# A nanobody against a DUF559 domain

How can a few loops complement a surface where aromatic rings and charged groups lie beside glycines that offer only backbone? That is the problem posed by this site on a DUF559 domain-containing protein from Pseudomonadota. The binder is a 115-residue nanobody (VHH).

Target: MSGADGRGWTPRALIARARGLRGAGTDAEARLWAALRRDALGARFRRQHPVPPYVVDFACVEALVIVEVDGGQHGGARDARRDAALSAAGWLVLRYWNNDVLGNLEGVLEDISRHLRERLGRDFR

Starting binder: QLQLVESGGGLVQAGGSMRLSCAASRNIYDYAMGWHRQAPGKQRELVAKISYTLTTYADSVKGRFTISRDNTKNTVYLQMNSLKVEDTAVYYCAAREFLDDEVYWGQGTQVTVSS

Structure prediction before any mutation:
């Protein structure tokens, strides 16, 4: 409910700061997996899936969709090279900030579902 | 310190299109980026935001505006289609590094939509 209130970029206060970056990343990954598992979005996701030489957070092999949860640290160049390599191999890489997963899970899931629909040509409700 | 410079504003007729650009002074990969606007006599409002893949939009612009980014050019865009007189405002680019409270703002670019 709180996500569209227009204050936008006011501190999300409380949860992410209290948990620390590493802890928040772990919580966000677990929260997203709980929402993806058992074909909840109408497509099969696998957790910690190898796409050599990488291991990705979540993969839907049918759609060639990868979902990554990221804590937002100053390491983006490595992530950009990894994402480019995965894209060159045919994967669509969707990356979400851990605090968006924790604070706007519905929006993240809707975005994933939209991309799945586009890749597979079907409704994923 | 991150600096943001907006461009692309101006005068456009209702129903028209316009693309705003926001050039950042350094790499923006680890920033949430957004566009806000402020019309005369109104409070500044979020128009669109992008953080990694996720985009969000104010209800008043959904379906008409698209935010995008090009990390290789350190640039964020706002494509505005089907413009309305009500879209007239100063548009500001904003950036916040993930898990940081500080927001960096550009100086703004005027968009004026005439009927």
């Amino acid at each position: 409910m709180s996500g569209a209130d227009g204050r936008g970029w006011t501190p999300r206060a409380l949860i992410a700061r209290a948990r620390g970056l590493r802890g928040a990343g772990t919580d966000a990954e677990a929260r997203l997996w709980a929402a993806l598992r058992r074909d909840a979005l109408g497509a099969r996701f696998r957790r910690q899936h190898p796409v050599p030489p990488y291991v990705v957070d979540f993969a839907c092999v049918e759609a060639l969709v990868i979902v990554e949860v990221d804590g937002g640290q100053h390491g983006g160049a490595r992530d950009a090279r990894r994402d480019a390599a995965l894209s060159a191999a045919g994967w669509l890489v969707l990356r979400y900030w851990n605090n968006d997963v924790l604070g706007n899970l519905e929006g993240v899931l809707e975005d994933i579902s939209r991309h799945l629909r586009e890749r597979l040509g079907r409704d994923f409700r | 310190q991150l600096q943001l410079v907006e461009s692309g504003g101006g005068l456009v007729q209702a129903g028209g299109s316009m693309r705003l650009s926001c050039a950042a002074s350094r790499n923006i990969y680890d920033y949430a980026m957004g566009w806000h606007r402020q019309a005369p006599g109104k409070q500044r409002e979020l128009v669109a935001k992008i953080s990694y893949t996720l985009t969000t939009y104010a209800d008043s612009v959904k379906g008409r505006f698209t935010i995008s980014r090009d990390n290789t050019k350190n640039t964020v865009y706002l494509q505005m289609n089907s413009l309305k007189v009500e879209d007239t405002a100063v548009y500001y680019c904003a950036a916040r590094e993930f898990l940081d409270d500080e927001v960096y703002w550009g100086q703004g670019t005027q968009v004026t939509v005439s009927s």

All structures and binding effects described here come from computational prediction, not from laboratory experiments. Numbering is sequential along each chain and follows no antibody scheme.

At the start, the binder's CDR2 loop lies along the target strand L94 to W97. CDR1 reaches target G76 and D79, CDR3 covers target G72 and W97, and several binder residues surround target W9. Each trial modifies the best design so far and is compared with it.

## The CDR3 ring and the CDR2 strand contact

Q: Trial 1. Could F98Y, in CDR3, weaken the interaction with the target?

A: Unlikely; it is predicted to strengthen it. Both rings rest against target G72 and W97, and the added hydroxyl has no evident partner. The benefit may be indirect: binder D30 gains a hydrogen bond to the target G76 backbone, and binder K49 a salt bridge to target D100. F98Y is carried forward.

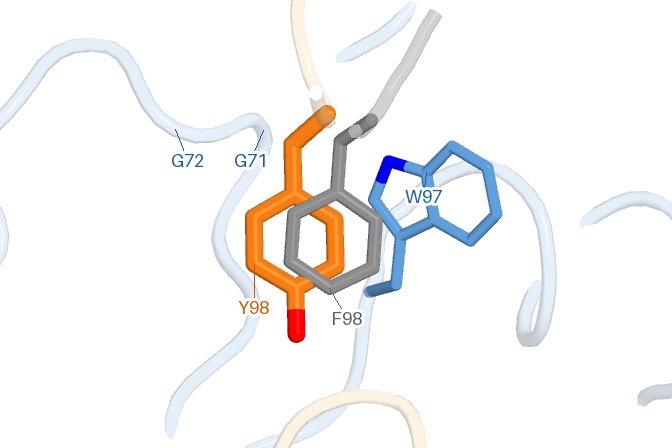
F98Y, with the old side chain in gray, the new one in orange, and target G71, G72 and W97 in blue. In every panel, a dashed line is a polar contact in that particular model; the discussion ignores those that don't recur across predictions.

Q: Trial 2. Tighter or looser binding after Y52H in CDR2 and L99G in CDR3?

A: Much looser, the model predicts. Histidine keeps the tyrosine's hydrogen bond to target D70 and its packing along the strand, but loses a bond to the target G72 backbone. Glycine gives up the leucine's contact with target G72 and Q73. Both changes withdraw from one target loop, which may explain the loss, though neither can be blamed alone.

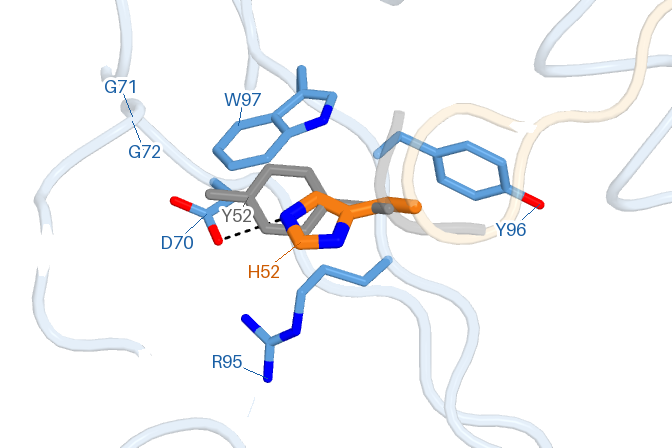
Y52H among target D70, G72, R95, Y96 and W97.

Q: Trial 3. Consider K49Y with T53I, both in CDR2. Does the pair raise, lower, or preserve binding?

A: It sharply lowers predicted binding. Previously, binder K49 pairs with target D100, while binder T53 lies against target L94 to Y96 and bonds to the R95 backbone. Tyrosine removes a charge and isoleucine a hydroxyl, either of which could matter. The variant cannot be placed reliably, so its contacts are unknown.

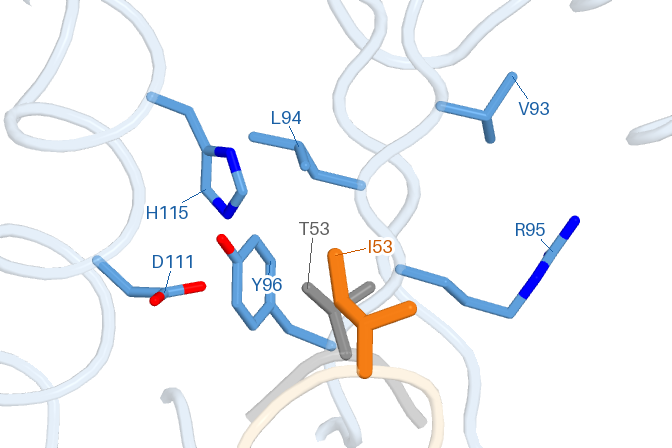
T53I laid onto the earlier pose, near target L94, R95, Y96 and D111.

Q: Trial 4. Would D30S in CDR1 and T53N in CDR2 hurt how this binder sticks to the target?

A: Yes, they are predicted to hurt a great deal. Serine loses the aspartate's bond to the target G76 backbone and only grazes target W97. Asparagine keeps the bonds to the target R95 backbone, with less packing there. Binder Y29 also leaves target G76, suggesting a loosened CDR1, but the trial cannot separate the changes.

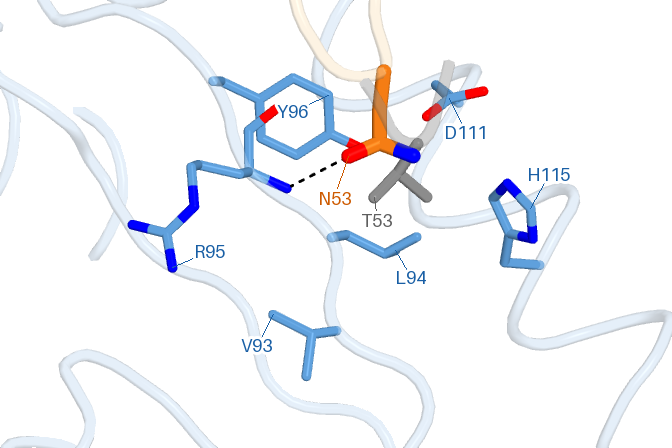
T53N beside target L94, R95 and Y96.

## Around the target's glycines and W97

Q: Trial 5. Rate Y98L, in CDR3: helps, hurts, or neutral?

A: It hurts predicted binding. Leucine still touches target G72 and W97, but binder D30 loses its hydrogen bond and binder K49 its salt bridge. A branched aliphatic group probably fits less well than a flat ring against glycine backbone and tryptophan.

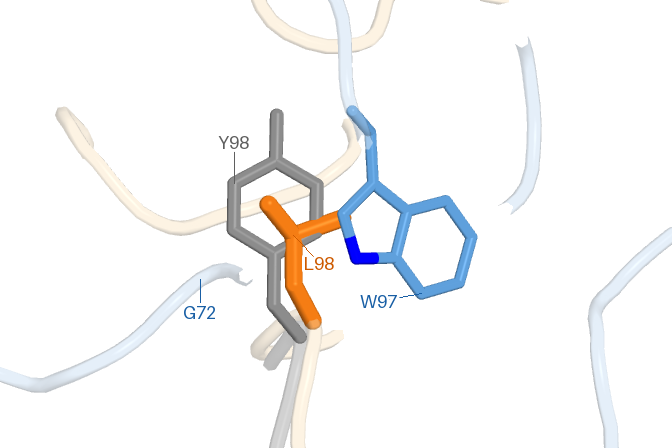
Y98L near target G72 and W97, with the old binder laid onto the new pose.

Q: Trial 6. Could Y29D, in CDR1, weaken the interaction?

A: Yes, it is expected to weaken it greatly. Tyrosine lies against target G76 and D79, whereas aspartate merely brushes target W97, and the binder shifts position. Losing the ring's broad surface is a plausible cause, and a negative charge would also be a poor neighbor for target D79.

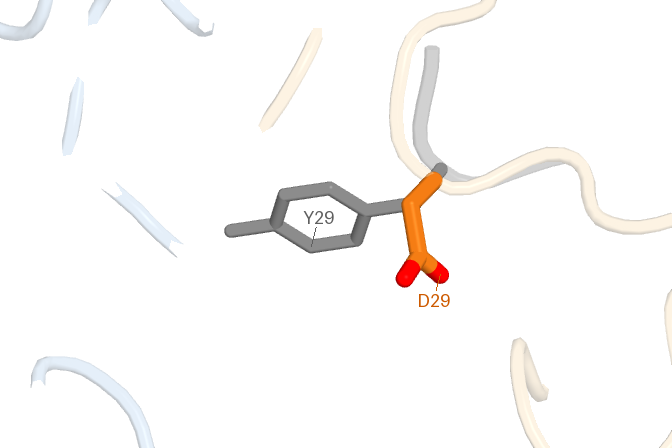
Y29D, with the old binder laid onto the new pose and no target residue near enough to draw.

Q: Trial 7. Tighter or looser after D30S in CDR1 and T55K in CDR2?

A: Far looser, by prediction. Serine again gives up the bond to the target G76 backbone, while neither threonine nor lysine at binder position 55 holds a lasting contact. Binder K49 and Y52 lose their links to target D100 and G72, respectively. The losses are scattered and do not single out either change.

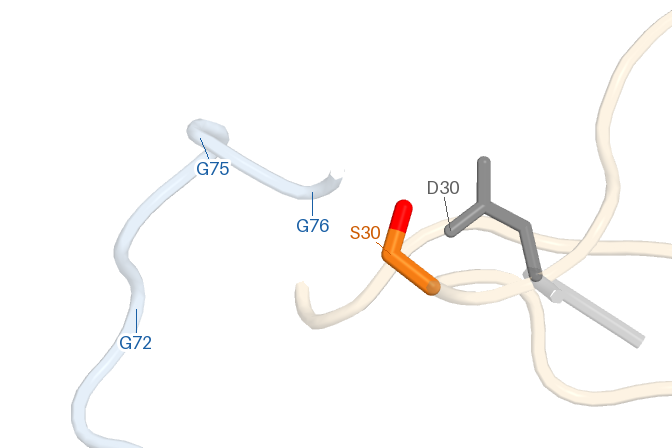
D30S beside target G72, G75 and G76.

Q: Trial 8. Consider S51R in CDR2 with Y98H in CDR3. Is binding raised, lowered, or preserved?

A: It is lowered substantially in the model. Arginine replaces serine's hydrogen bond to target D100 with a salt bridge, but binder K49 loses its own bridge there, so one charge pair simply replaces another. Histidine keeps contact with target G72 and loses target W97, which may also contribute.

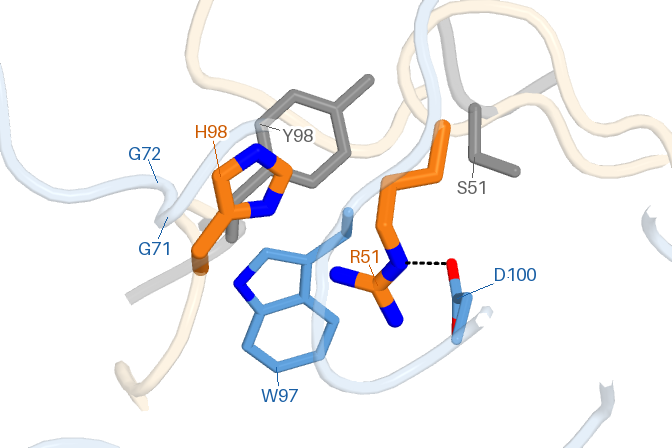
S51R and Y98H with target G71, G72, W97 and D100.

Q: Trial 9. Would A32I and G34M, both in CDR1, hurt the binder's hold?

A: Yes, they are predicted to hurt. Isoleucine, like alanine, only skims target W97, and binder position 34 has no consistent target contact before or after. Binder D30 and K49 lose their polar links, although binder Y98 gains contact with target N99. The added bulk may act indirectly, by rearranging the binder.

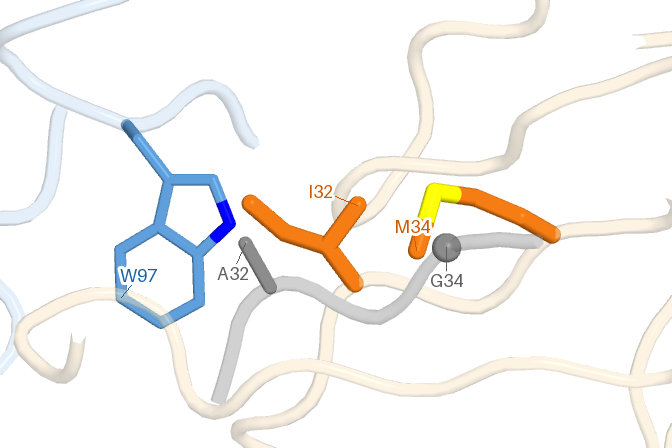
A32I and G34M with target W97.

Q: Trial 10. Does Y29I, in CDR1, rate as helpful, harmful, or neutral?

A: Very harmful to predicted binding. The model finds no dependable arrangement for the complex, so there are no new contacts to inspect. The tyrosine's fit against target G76 and D79 apparently takes more than hydrophobicity, perhaps a long, flat shape that isoleucine lacks.

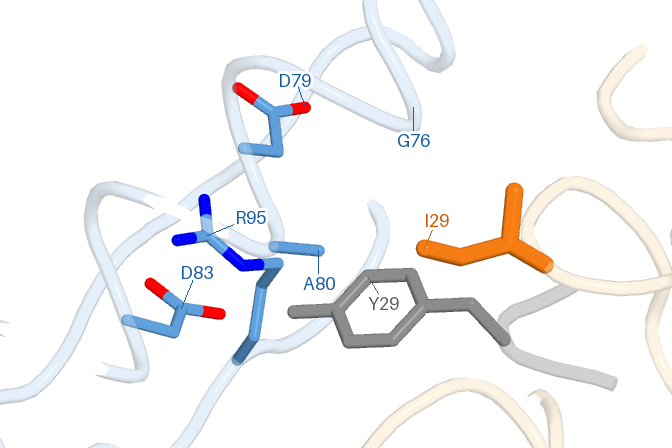
Y29I with target G76, D79, A80, D83 and R95.

Q: Trial 11. Could Y98S, in CDR3, weaken the interaction?

A: Yes, a large weakening is predicted. Tyrosine covers target G72 and W97, while serine makes only glancing contact with target G71, Q73 and W97. Binder D30 also ends up near target D70, putting like charges together. A hydroxyl without the ring seems to leave this patch poorly filled.

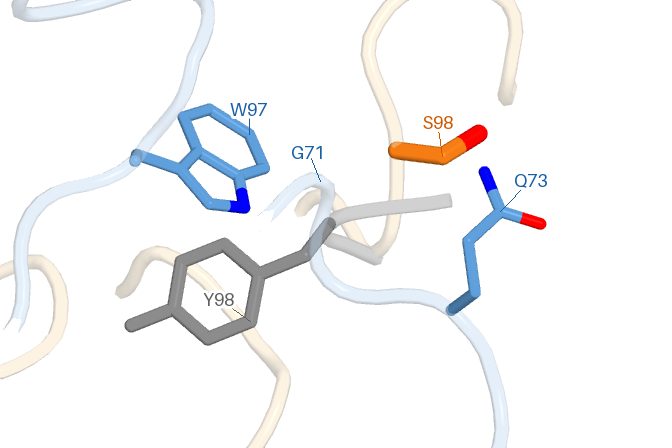
Y98S near target G71, Q73 and W97, with the old binder laid onto the new pose.

Q: Trial 12. Tighter or looser binding after Y29W in CDR1?

A: Much looser is the prediction. No trustworthy placement emerges to show what becomes of the contacts with target G76 and D79. Tryptophan is aromatic but wider than tyrosine, and has no hydroxyl. Alongside aspartate and isoleucine, it suggests that this position needs tyrosine's particular shape or polar tip.

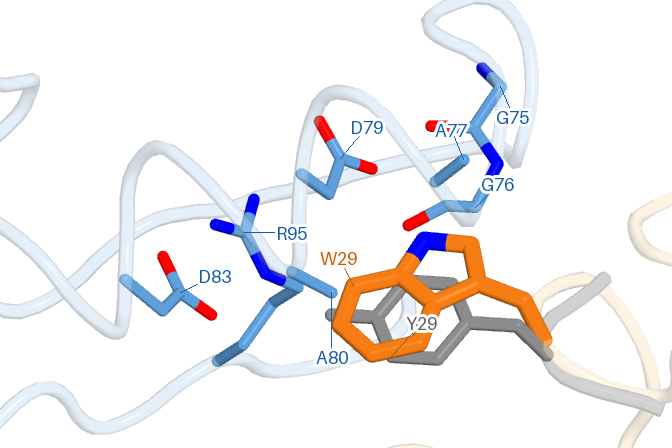
Y29W laid onto the earlier pose, near target G76, D79, D83 and R95.

## The CDR3 edge

Q: Trial 13. Consider L99Y. Does it raise, lower, or preserve binding?

A: It lowers computed binding. Tyrosine keeps the leucine's contacts with target G72 and Q73 and adds target L21, but binder Y52 loses its hydrogen bond to target D70. The larger side chain may gain surface at the expense of a nearby polar contact.

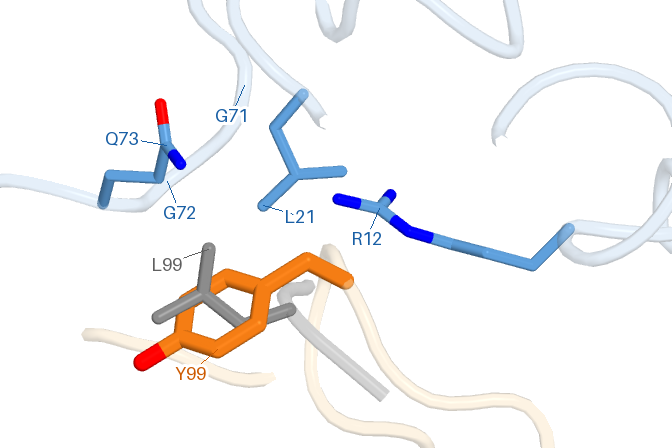
L99Y near target L21, G72 and Q73, with the old binder laid onto the new pose.

Q: Trial 14. Would L99G alone hurt how the binder sticks?

A: No, the model expects no real effect. Leucine's packing against target G72 and Q73 dwindles to a light touch on G71 and G72, so it appears dispensable. L99G alone therefore does not account for trial 2. The best design so far still carries only F98Y.

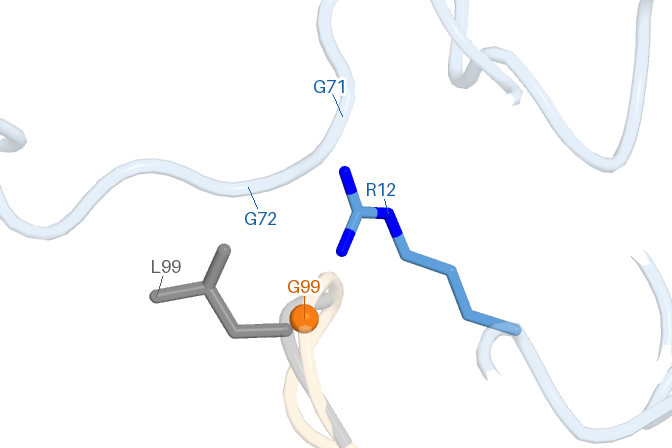
L99G near target R12, G71 and G72, with the old binder laid onto the new pose.

## CDR1 and CDR2 along the target strand

Q: Trial 15. Rate A32I with Y52H: helps, hurts, or neutral?

A: The pair helps predicted binding, and both changes are kept. Histidine retains the bond to target D70 and the strand packing, though not the bond to target G72. Isoleucine lightly touches target W9 as well as W97. The binder shifts, its Y29 bonding to target R95 and its D30 meeting target W97. Each change belongs to an earlier losing pair, so their value seems to depend on what accompanies them.

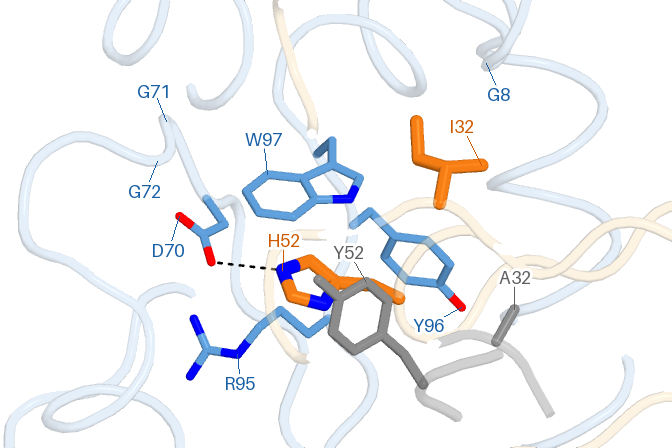
A32I and Y52H with target G8, D70, G72, R95, Y96 and W97.

Q: Trial 16. Could D30S, on its own, weaken the interaction now?

A: Unlikely; predicted binding stays similar. Serine loses the bond to the target G76 backbone and most of the contact with target W97, so neither looks essential here. This cautions against blaming D30S alone for trials 4 and 7. Binder D30 stays.

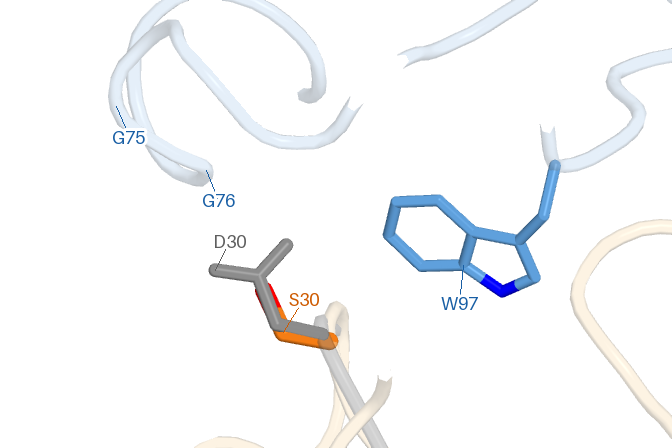
D30S beside target G75, G76 and W97.

Q: Trial 17. Tighter or looser after T53N and T55K?

A: Tighter, according to the model, and both changes are kept. Asparagine preserves threonine's packing against target L94 and Y96 and its bonds to the target R95 backbone. Binder position 55 still has no stable partner. Between them, binder L54 trades target D111 for G107, while binder L99 moves from target R19 to L21. These contacts do not clearly explain the gain, and neither change is tested alone.

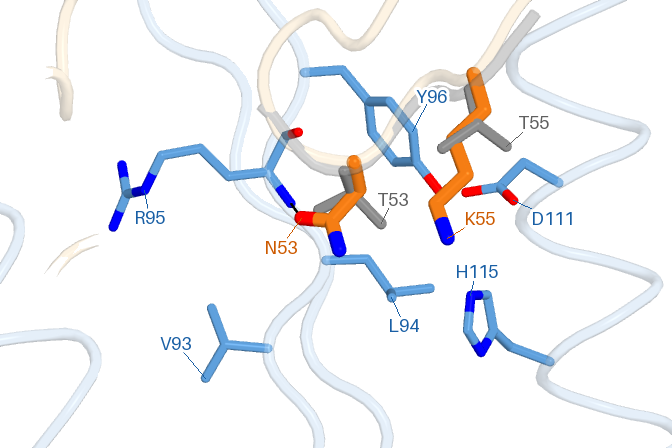
T53N and T55K with target L94, R95, Y96 and D111.

## The whole interface

The best design overall carries A32I, Y52H, T53N, T55K and F98Y. It is predicted to bind far better than the start, with a confidently modelled interface.

Final binder: QLQLVESGGGLVQAGGSMRLSCAASRNIYDYIMGWHRQAPGKQRELVAKISHNLKTYADSVKGRFTISRDNTKNTVYLQMNSLKVEDTAVYYCAAREYLDDEVYWGQGTQVTVSS

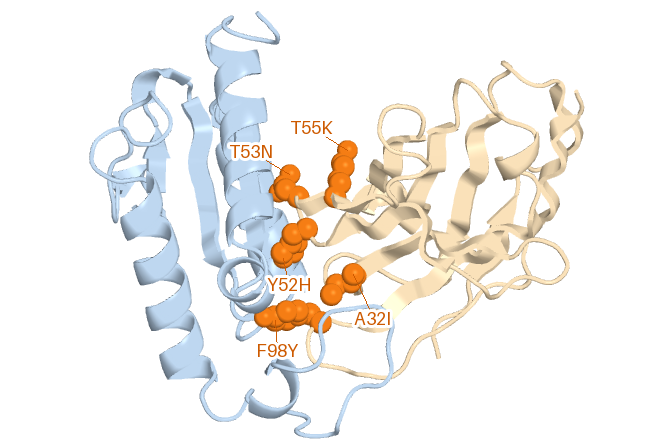
The final complex, with the target pale blue, the binder pale orange and the changed side chains as orange spheres.

The predictions favor a tyrosine at binder position 29, which finally lies against target G76, D79 and A80 and hydrogen-bonds to target D83 and R95. They favor another at binder position 98, covering target G72 and W97 and bonding to target N99.

In CDR2, the favored arrangement has a small polar S51 bonding to target D100, a polar ring at 52 reaching target D70, a polar residue at 53 pairing backbones with target R95, and a hydrophobic L54 against target Y96 and V108. Binder I32, H36, K49, A94 and V103 supply packing around target W9.

The predictions disfavor aspartate, isoleucine or tryptophan at binder position 29, loss of the ring at 98, and tyrosine at 99. They do not require the salt bridge from binder K49. They favor I32 with H52, and N53 with K55 on that background, but all four fare badly in other pairings, so they are best treated as combinations.